Client: The target is a polymerase beta nucleotidyltransferase domain-containing protein from Saganbacteria.

Target sequence: MVNPASEKILSDVKVIVLRVILNYLPQKNVFIFLFGSQVSKEEFSASDIDVGLLCDDKVDNSILVKIKDEIAEKVRTLRHIDLIDFNTVNDKLFLESALRRIIIWHETPKSKIYLDNLKKRLGV

Starting nanobody, numbered sequentially along the chain: DVQLVESGGGLVQPGGSLRLSCAASESIFRRSLMAWYRQGPGEQRELVAVIDSDGGTNYADSVKGRFTISRDNAKNMVYLLMSNLRPEDTAVYYCNRPYGSPWGQGTQVTVSS

This is the structural model for those sequences.
Amino acid sequence: MVNPASEKILSDVKVIVLRVILNYLPQKNVFIFLFGSQVSKEEFSASDIDVGLLCDDKVDNSILVKIKDEIAEKVRTLRHIDLIDFNTVNDKLFLESALRRIIIWHETPKSKIYLDNLKKRLGV
Amino acid sequence: DVQLVESGGGLVQPGGSLRLSCAASESIFRRSLMAWYRQGPGEQRELVAVIDSDGGTNYADSVKGRFTISRDNAKNMVYLLMSNLRPEDTAVYYCNRPYGSPWGQGTQVTVSS
Repeated sequence: MVNPASEKILSDVKVIVLRVILNYLPQKNVFIFLFGSQVSKEEFSASDIDVGLLCDDKVDNSILVKIKDEIAEKVRTLRHIDLIDFNTVNDKLFLESALRRIIIWHETPKSKIYLDNLKKRLGV
Repeated sequence: DVQLVESGGGLVQPGGSLRLSCAASESIFRRSLMAWYRQGPGEQRELVAVIDSDGGTNYADSVKGRFTISRDNAKNMVYLLMSNLRPEDTAVYYCNRPYGSPWGQGTQVTVSS
């Protein structure tokens, strides 16, 4: 029972987020997913939008900052958008908790395995 | 201003219990994953417990079975119930979103005989 207005906002955010990330990382296989607080339309409309990013290696911090800044500039919503490079995640507990429920926003044939490889490396 | 306020620490004997509290501003608490960390003298801050917005929990092996994380979404509160405390649990305890900033001042837990 997703509120049509909330679905529209999430879809608009997804389009912007994907466009910005892929523009900054045009030759990379990336895996992009929604995690954290989500699911019900009431919860979703009030909660942060937590986005996970995985490439073959860590994204350069200067590029990650530019991506975050451009997303914040272009997304016209009151919701906070958190972008986390999961190659910087070293905590098994955080990974297990974050991955309990995810929605895949973007993947390629090569990048679809990046999350599984991270899970194996951290024993998740 | 975004604030995290930890409380409930103190001096306790081995085998004792303490309940830590964390008051988080609505902007931090906003149905995110919340966590307790600790930092012992000269050590790096380590993650000890995580709780998701639906109440699912996970614990570091060193505290599993002894510590319980919980949250009250209506009050924007996170708690850590610590039982059977050991000297190696001595640390400053912090709450935050995982990989979040800024940090609160923390609350000192000292376990000594």

Consultant: The structures and changes in binding I describe are all predictions, not measurements.

Client: What happens with Arg30 to Gln, Asp52 to Arg and Ser53 to Pro?

Consultant: Predicted affinity falls. In the parent, the best design so far, Arg30 in CDR1 forms a salt bridge with target Asp48, and Asp52 in CDR2 forms one with target Arg100. Glutamine removes one charge and arginine reverses the other, which plausibly costs both pairings. The variant has no reliable pose, so that is an inference.

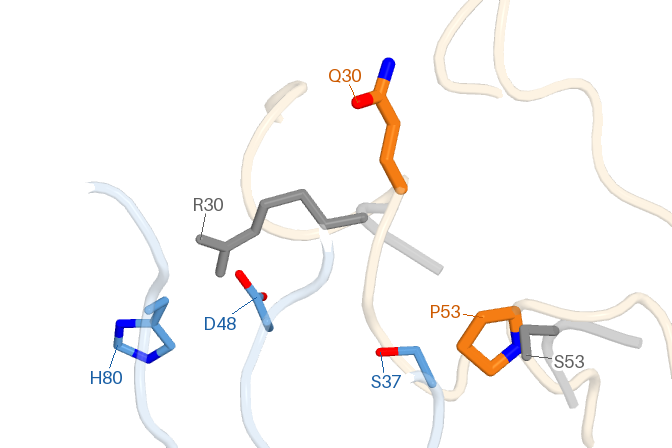
Arg30 to Gln and Ser53 to Pro near target Ser37, Asp48 and His80, with old side chains gray, new ones orange and target residues blue. Here and below, any dashes link polar atoms that lie close in one sampled model; the description keeps to bonds found in a majority of the models.

Client: And Arg31 to Gln, Thr57 to Glu and Tyr99 to Lys?

Consultant: The predicted effect is negative, and the binding mode is uncertain. The parent's Tyr99, in CDR3, packs against target Val89 and Phe94 and hydrogen bonds to Asp91 and the Asn90 backbone. Lysine could pair with an aspartate but has no ring for the packing. Binder Arg31, which lies against target Ser47, changes too, so the cause is unsettled.

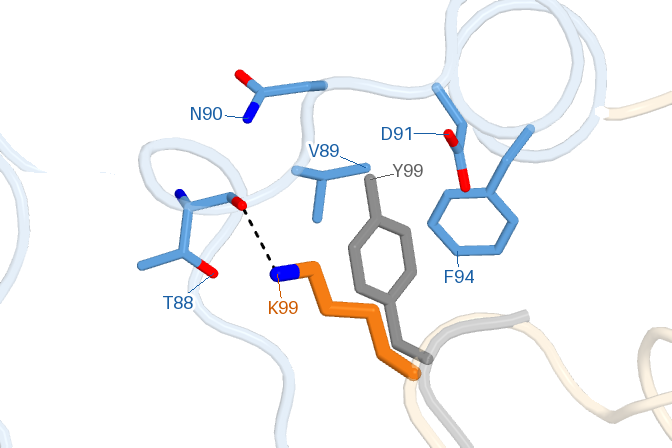
Tyr99 to Lys beside target Val89, Asn90, Asp91 and Phe94.

Client: How about Tyr59 to Arg with Pro98 to Arg?

Consultant: Predicted affinity drops, with no dependable pose. Binder Tyr59 only grazes target Leu93, but Pro98 rests on target Phe94. A flexible, charged arginine probably suits that hydrophobic contact less well than a compact proline.

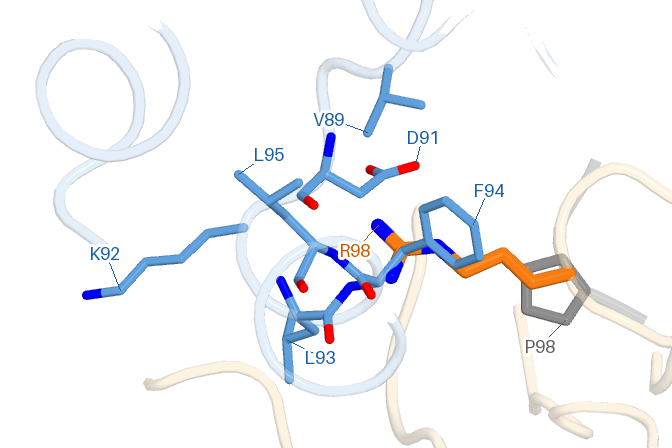
Pro98 to Arg, overlaid on the parent's pose, near target Asp91, Leu93 and Phe94.

Client: What about Ser32 to Asp, Asn58 to Leu and Tyr59 to Val?

Consultant: This is also negative in the prediction, and the pose is unresolved. The parent's Asn58, in CDR2, packs on target Leu93 and hydrogen bonds to Glu96, a bond leucine's side chain cannot make. Binder Ser32 sits near target Asp48 and Asp50, where another acid may be repelled.

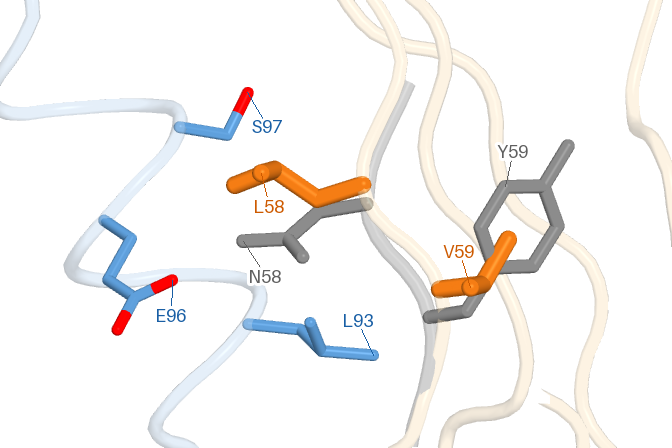
Asn58 to Leu and Tyr59 to Val beside target Leu93, Glu96 and Ser97.

Client: Suppose we take Arg31 to Ser, Leu33 to Met and Arg97 to Asp?

Consultant: Predicted affinity declines. In the parent, Leu33 of CDR1 touches target Phe94 and Ala98, while Arg97 of CDR3 forms salt bridges with target Asp48 and Asp82. Putting an acid against those acids is the likeliest problem, though there is no trustworthy pose to check.

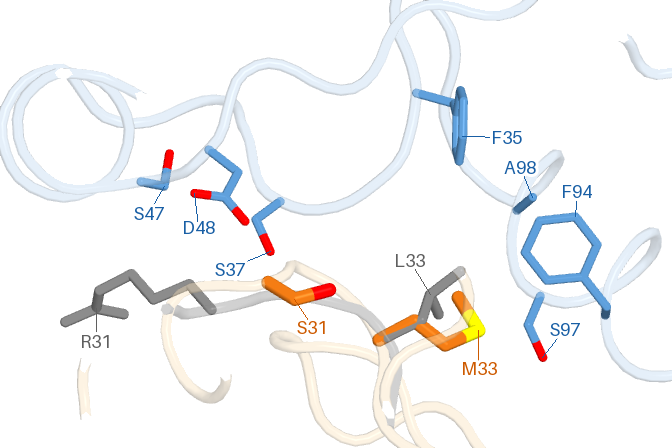
Leu33 to Met and Arg31 to Ser, overlaid on the parent's pose, near target Ser37, Ser47, Phe94 and Ala98.

Client: What do Arg31 to Trp and Gly100 to His do?

Consultant: Predicted affinity rises, and this variant becomes the parent. Binder Gly100 in CDR3 has no stable contact, whereas histidine packs against target Asp82 and hydrogen bonds to it. Binder Trp31 gives up arginine's contacts with target Ser37 and Ser47 and finds no lasting replacement. Binder Arg30 also stops packing on target Asp48, and framework Leu47 on target Phe94. A new hydrogen-bond donor facing an acid seems the better explanation for the gain, but neither mutation is tested alone.

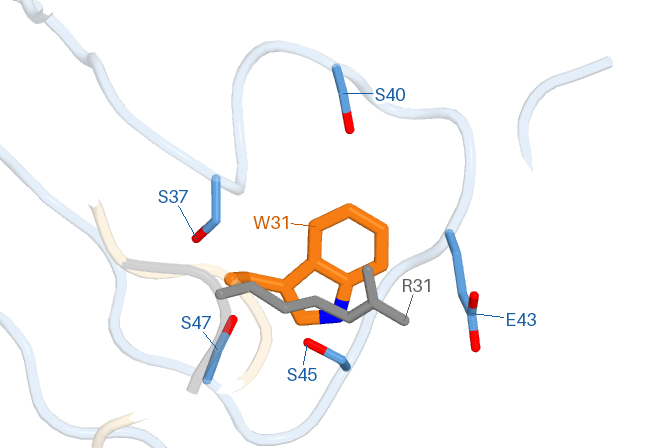
Arg31 to Trp near target Ser37, Ser40 and Ser47.

Client: From that parent, how do Asn58 to Lys and Pro98 to Val fare?

Consultant: Predicted affinity falls sharply, and no clear pose emerges. Lysine could in principle pair with target Glu96, and valine could touch target Phe94. Perhaps the shapes of the parent's asparagine and proline matter more than general chemical compatibility.

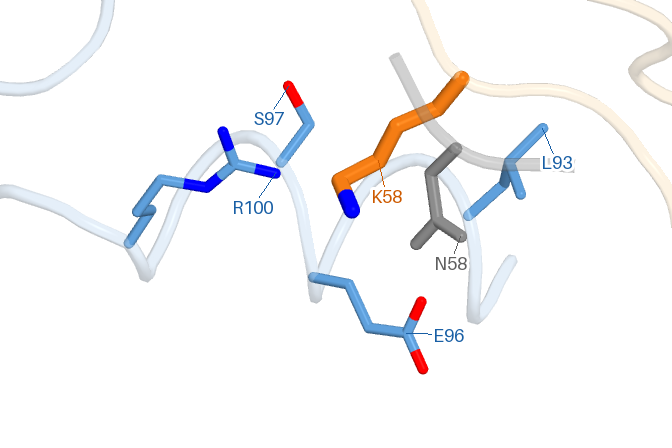
Asn58 to Lys beside target Leu93, Glu96 and Arg100.

Client: And Gly56 to Arg with Tyr99 to Ser?

Consultant: The predicted effect is strongly negative, with the pose in doubt. Binder Gly56 in CDR2 only brushes target Arg100, so arginine would bring like charges together. At binder position 99, serine keeps a hydroxyl but lacks the ring and reach that let tyrosine meet target Val89, Asp91 and Phe94. Either mutation could contribute.

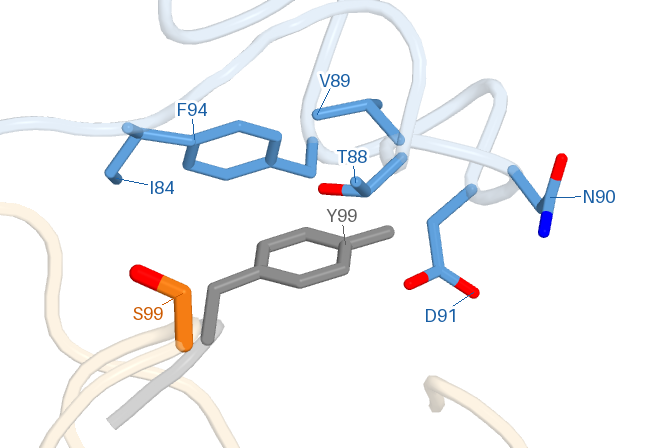
Tyr99 to Ser, overlaid on the parent's pose, near target Val89, Asn90, Asp91 and Phe94.

Client: What comes of Leu33 to Val, Pro98 to Glu and Tyr99 to Phe?

Consultant: A large fall in predicted affinity. All three of the parent's residues pack on target Phe94. Valine is shorter, glutamate brings charge, and phenylalanine lacks the hydroxyl for polar contacts around target Asp91. The pose is unreliable, but erosion of this shared patch is a reasonable reading.

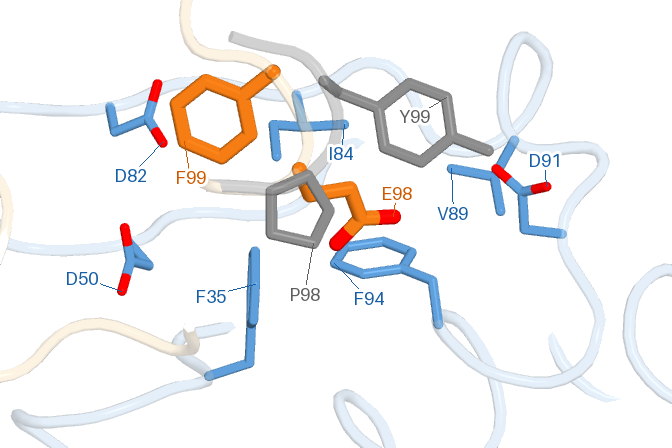
Tyr99 to Phe and Pro98 to Glu, overlaid on the parent's pose, near target Val89, Asp91 and Phe94.

Client: How about Asp52 to Pro, Asp54 to Leu and Tyr59 to Asp?

Consultant: Predicted affinity drops steeply. The parent's Asp52 and Asp54 form salt bridges with target Arg100 and Arg101, respectively. Neither replacement can do that, and proline may distort CDR2. Without a credible pose, I cannot separate those effects.

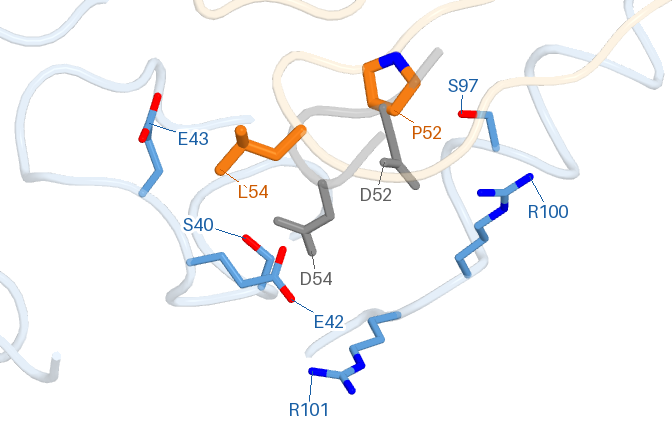
Asp54 to Leu and Asp52 to Pro near target Glu42, Arg100 and Arg101.

Client: And Asp52 to Glu, Arg97 to Tyr and Tyr99 to Phe?

Consultant: The prediction is strongly negative, and the placement is unclear. Glutamate keeps the charge facing target Arg100, though with a longer reach. Tyrosine cannot replace binder Arg97's salt bridge to target Asp48, and binder position 99 again loses its hydroxyl. Those losses seem the more likely causes.

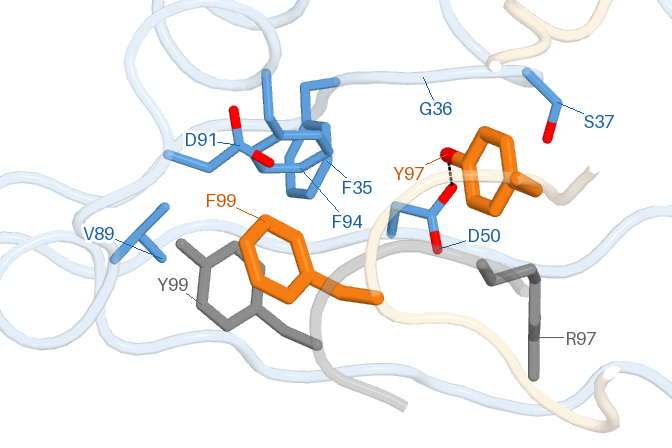
Tyr99 to Phe and Arg97 to Tyr near target Asp50, Val89, Asp91 and Phe94.

Client: What about Trp31 to Gln, Leu33 to Thr and Thr57 to Asn?

Consultant: Predicted affinity falls a long way, with no convincing pose. The parent's Trp31 and Thr57 make little or no target contact. That points tentatively to binder position 33, where a smaller, more polar threonine would cover target Phe94 and Ala98 less well.

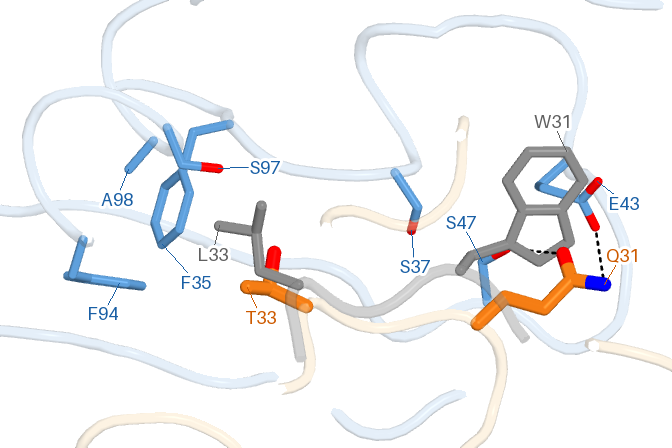
Trp31 to Gln and Leu33 to Thr near target Ser37, Ser47, Phe94 and Ala98.

Client: And Leu33 to Ser, Thr57 to Ser and Arg97 to Thr?

Consultant: The predicted effect is heavily negative. The pose is uncertain, but the variant probably sacrifices both leucine's packing on target Phe94 and arginine's salt bridge to target Asp48.

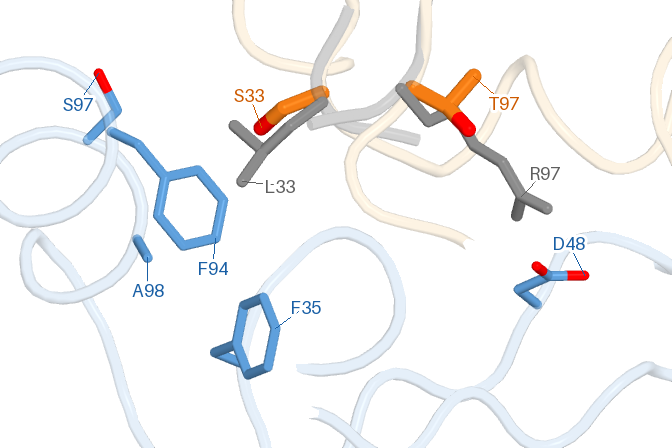
Leu33 to Ser and Arg97 to Thr, overlaid on the parent's pose, near target Asp48, Phe94 and Ala98.

Client: What happens with Leu33 to Trp, Gly56 to Arg and Tyr59 to Phe?

Consultant: Predicted affinity rises sharply, making this the new parent. Binder Trp33 keeps leucine's contacts with target Phe94 and Ala98, extends to Phe35, Gly36 and Ser97, and hydrogen bonds to Ser97. The broad ring appears to fill space that leucine leaves open. Binder Arg56 packs on target Arg100 despite their like charges, and binder Phe59 still only skims target Leu93.

Elsewhere, binder Ser32, Asp54 and Tyr99 gain hydrogen bonds to target Ser37, Ser40 and Asn90, respectively, while binder Val50 loses its packing on target Ser97. Tryptophan is the likeliest contributor, though not isolated. Since Arg56 is tolerated here, the earlier fall with Tyr99 to Ser more plausibly reflects the missing tyrosine.

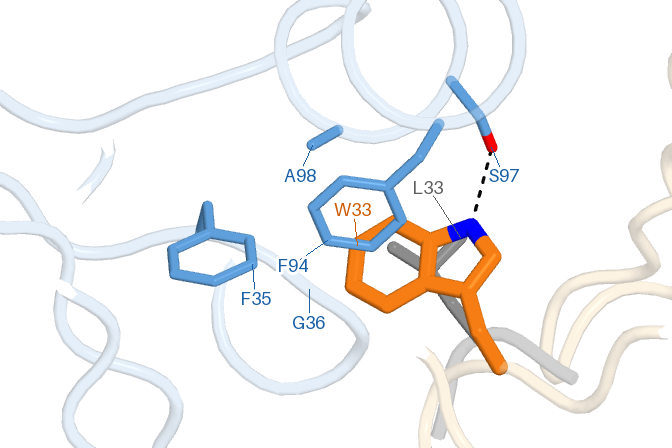
Leu33 to Trp beside target Phe35, Gly36, Phe94, Ser97 and Ala98.

Client: How do Arg97 to Asn and Tyr99 to Leu compare with that?

Consultant: Predicted affinity is far lower. Binder Asn97 makes no sustained contact, giving up the salt bridges to target Asp48 and Asp82. Binder Leu99 packs on target Phe35, Ile84 and Phe94 but loses tyrosine's contact with Val89 and its hydrogen bonds to Asn90 and Asp91. Binder Arg56 also comes near the like charge of target Arg101. The new hydrophobic packing apparently cannot make up for the lost polar contacts.

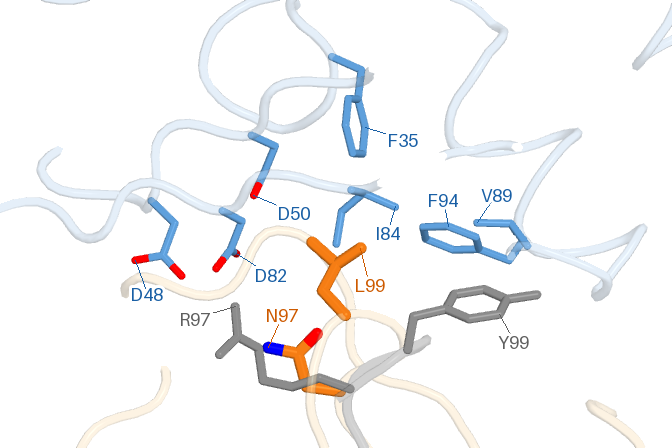
Tyr99 to Leu and Arg97 to Asn near target Phe35, Asp48, Asp82, Ile84 and Phe94.

Client: And Phe29 to Gly, Trp33 to Tyr and Asp54 to Gly?

Consultant: The predicted effect is positive, so these mutations are kept. Binder Tyr33 packs on the same target residues as tryptophan, without the hydrogen bond to Ser97. Binder position 29 stays marginal, and Gly54 gives up aspartate's hydrogen bond to target Ser40 and its salt bridge, by now with Lys41. Binder Ser32 gains packing on target Gly36, and binder Asn58 a hydrogen bond to the backbone of target Leu93. These contacts do not clearly explain the gain, although the glycines may let the loops settle differently.

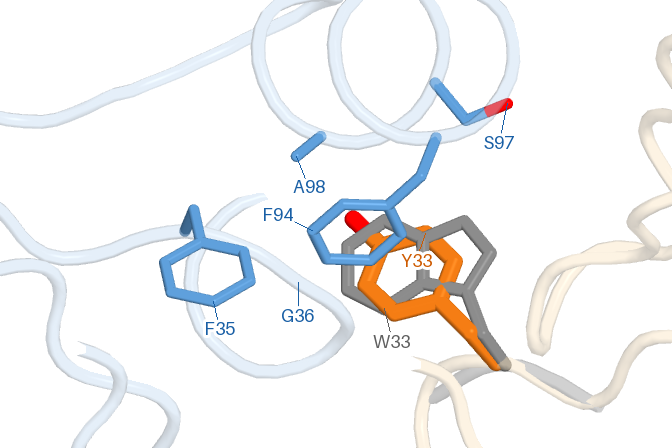
Trp33 to Tyr beside target Phe35, Gly36, Phe94, Ser97 and Ala98.

Client: Which design is best overall?

Consultant: That one, with a confidently modelled interface and predicted affinity far above the start. It carries Phe29 to Gly, Arg31 to Trp, Leu33 to Tyr, Asp54 to Gly, Gly56 to Arg, Tyr59 to Phe and Gly100 to His.

Its sequence is: DVQLVESGGGLVQPGGSLRLSCAASESIGRWSYMAWYRQGPGEQRELVAVIDSGGRTNFADSVKGRFTISRDNAKNMVYLLMSNLRPEDTAVYYCNRPYHSPWGQGTQVTVSS

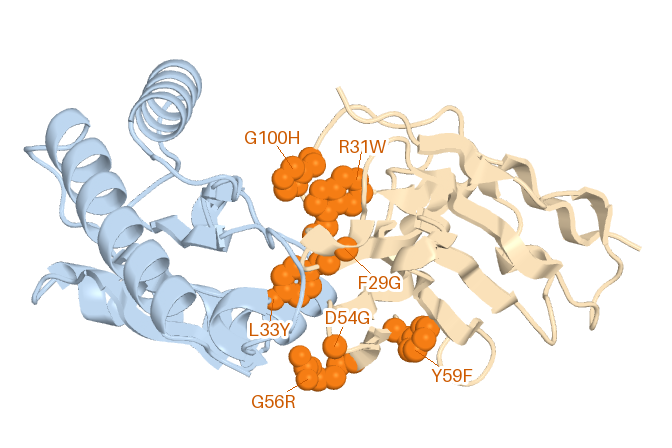
The whole final complex, with the target pale blue, the binder pale orange and side chains that differ from the start as orange spheres.

Client: So what does this target want from a binder?

Consultant: The predictions favor a hydrophobic cluster around target Phe94: a large aromatic at binder position 33 that also reaches target Phe35, proline at 98, and tyrosine at 99 to combine packing with hydrogen bonds around target Asn90 and Asp91.

They also favor positive charges and hydrogen-bond donors facing the target's acids. Binder Arg30 pairs with Asp48, binder Arg97 with Asp48 and Asp82, and binder His100 and Ser32 bond to Asp82 and Asp50, respectively. In CDR2, Asn58 meets target Leu93 and Glu96, and Arg56 ends up paired with target Glu42.

On the binder, the predictions argue against shrinking Leu33, replacing Pro98 or Tyr99, removing the charge at 97, or putting an acid at 32. Every variant combines mutations, so these preferences are inferred from patterns rather than established one position at a time.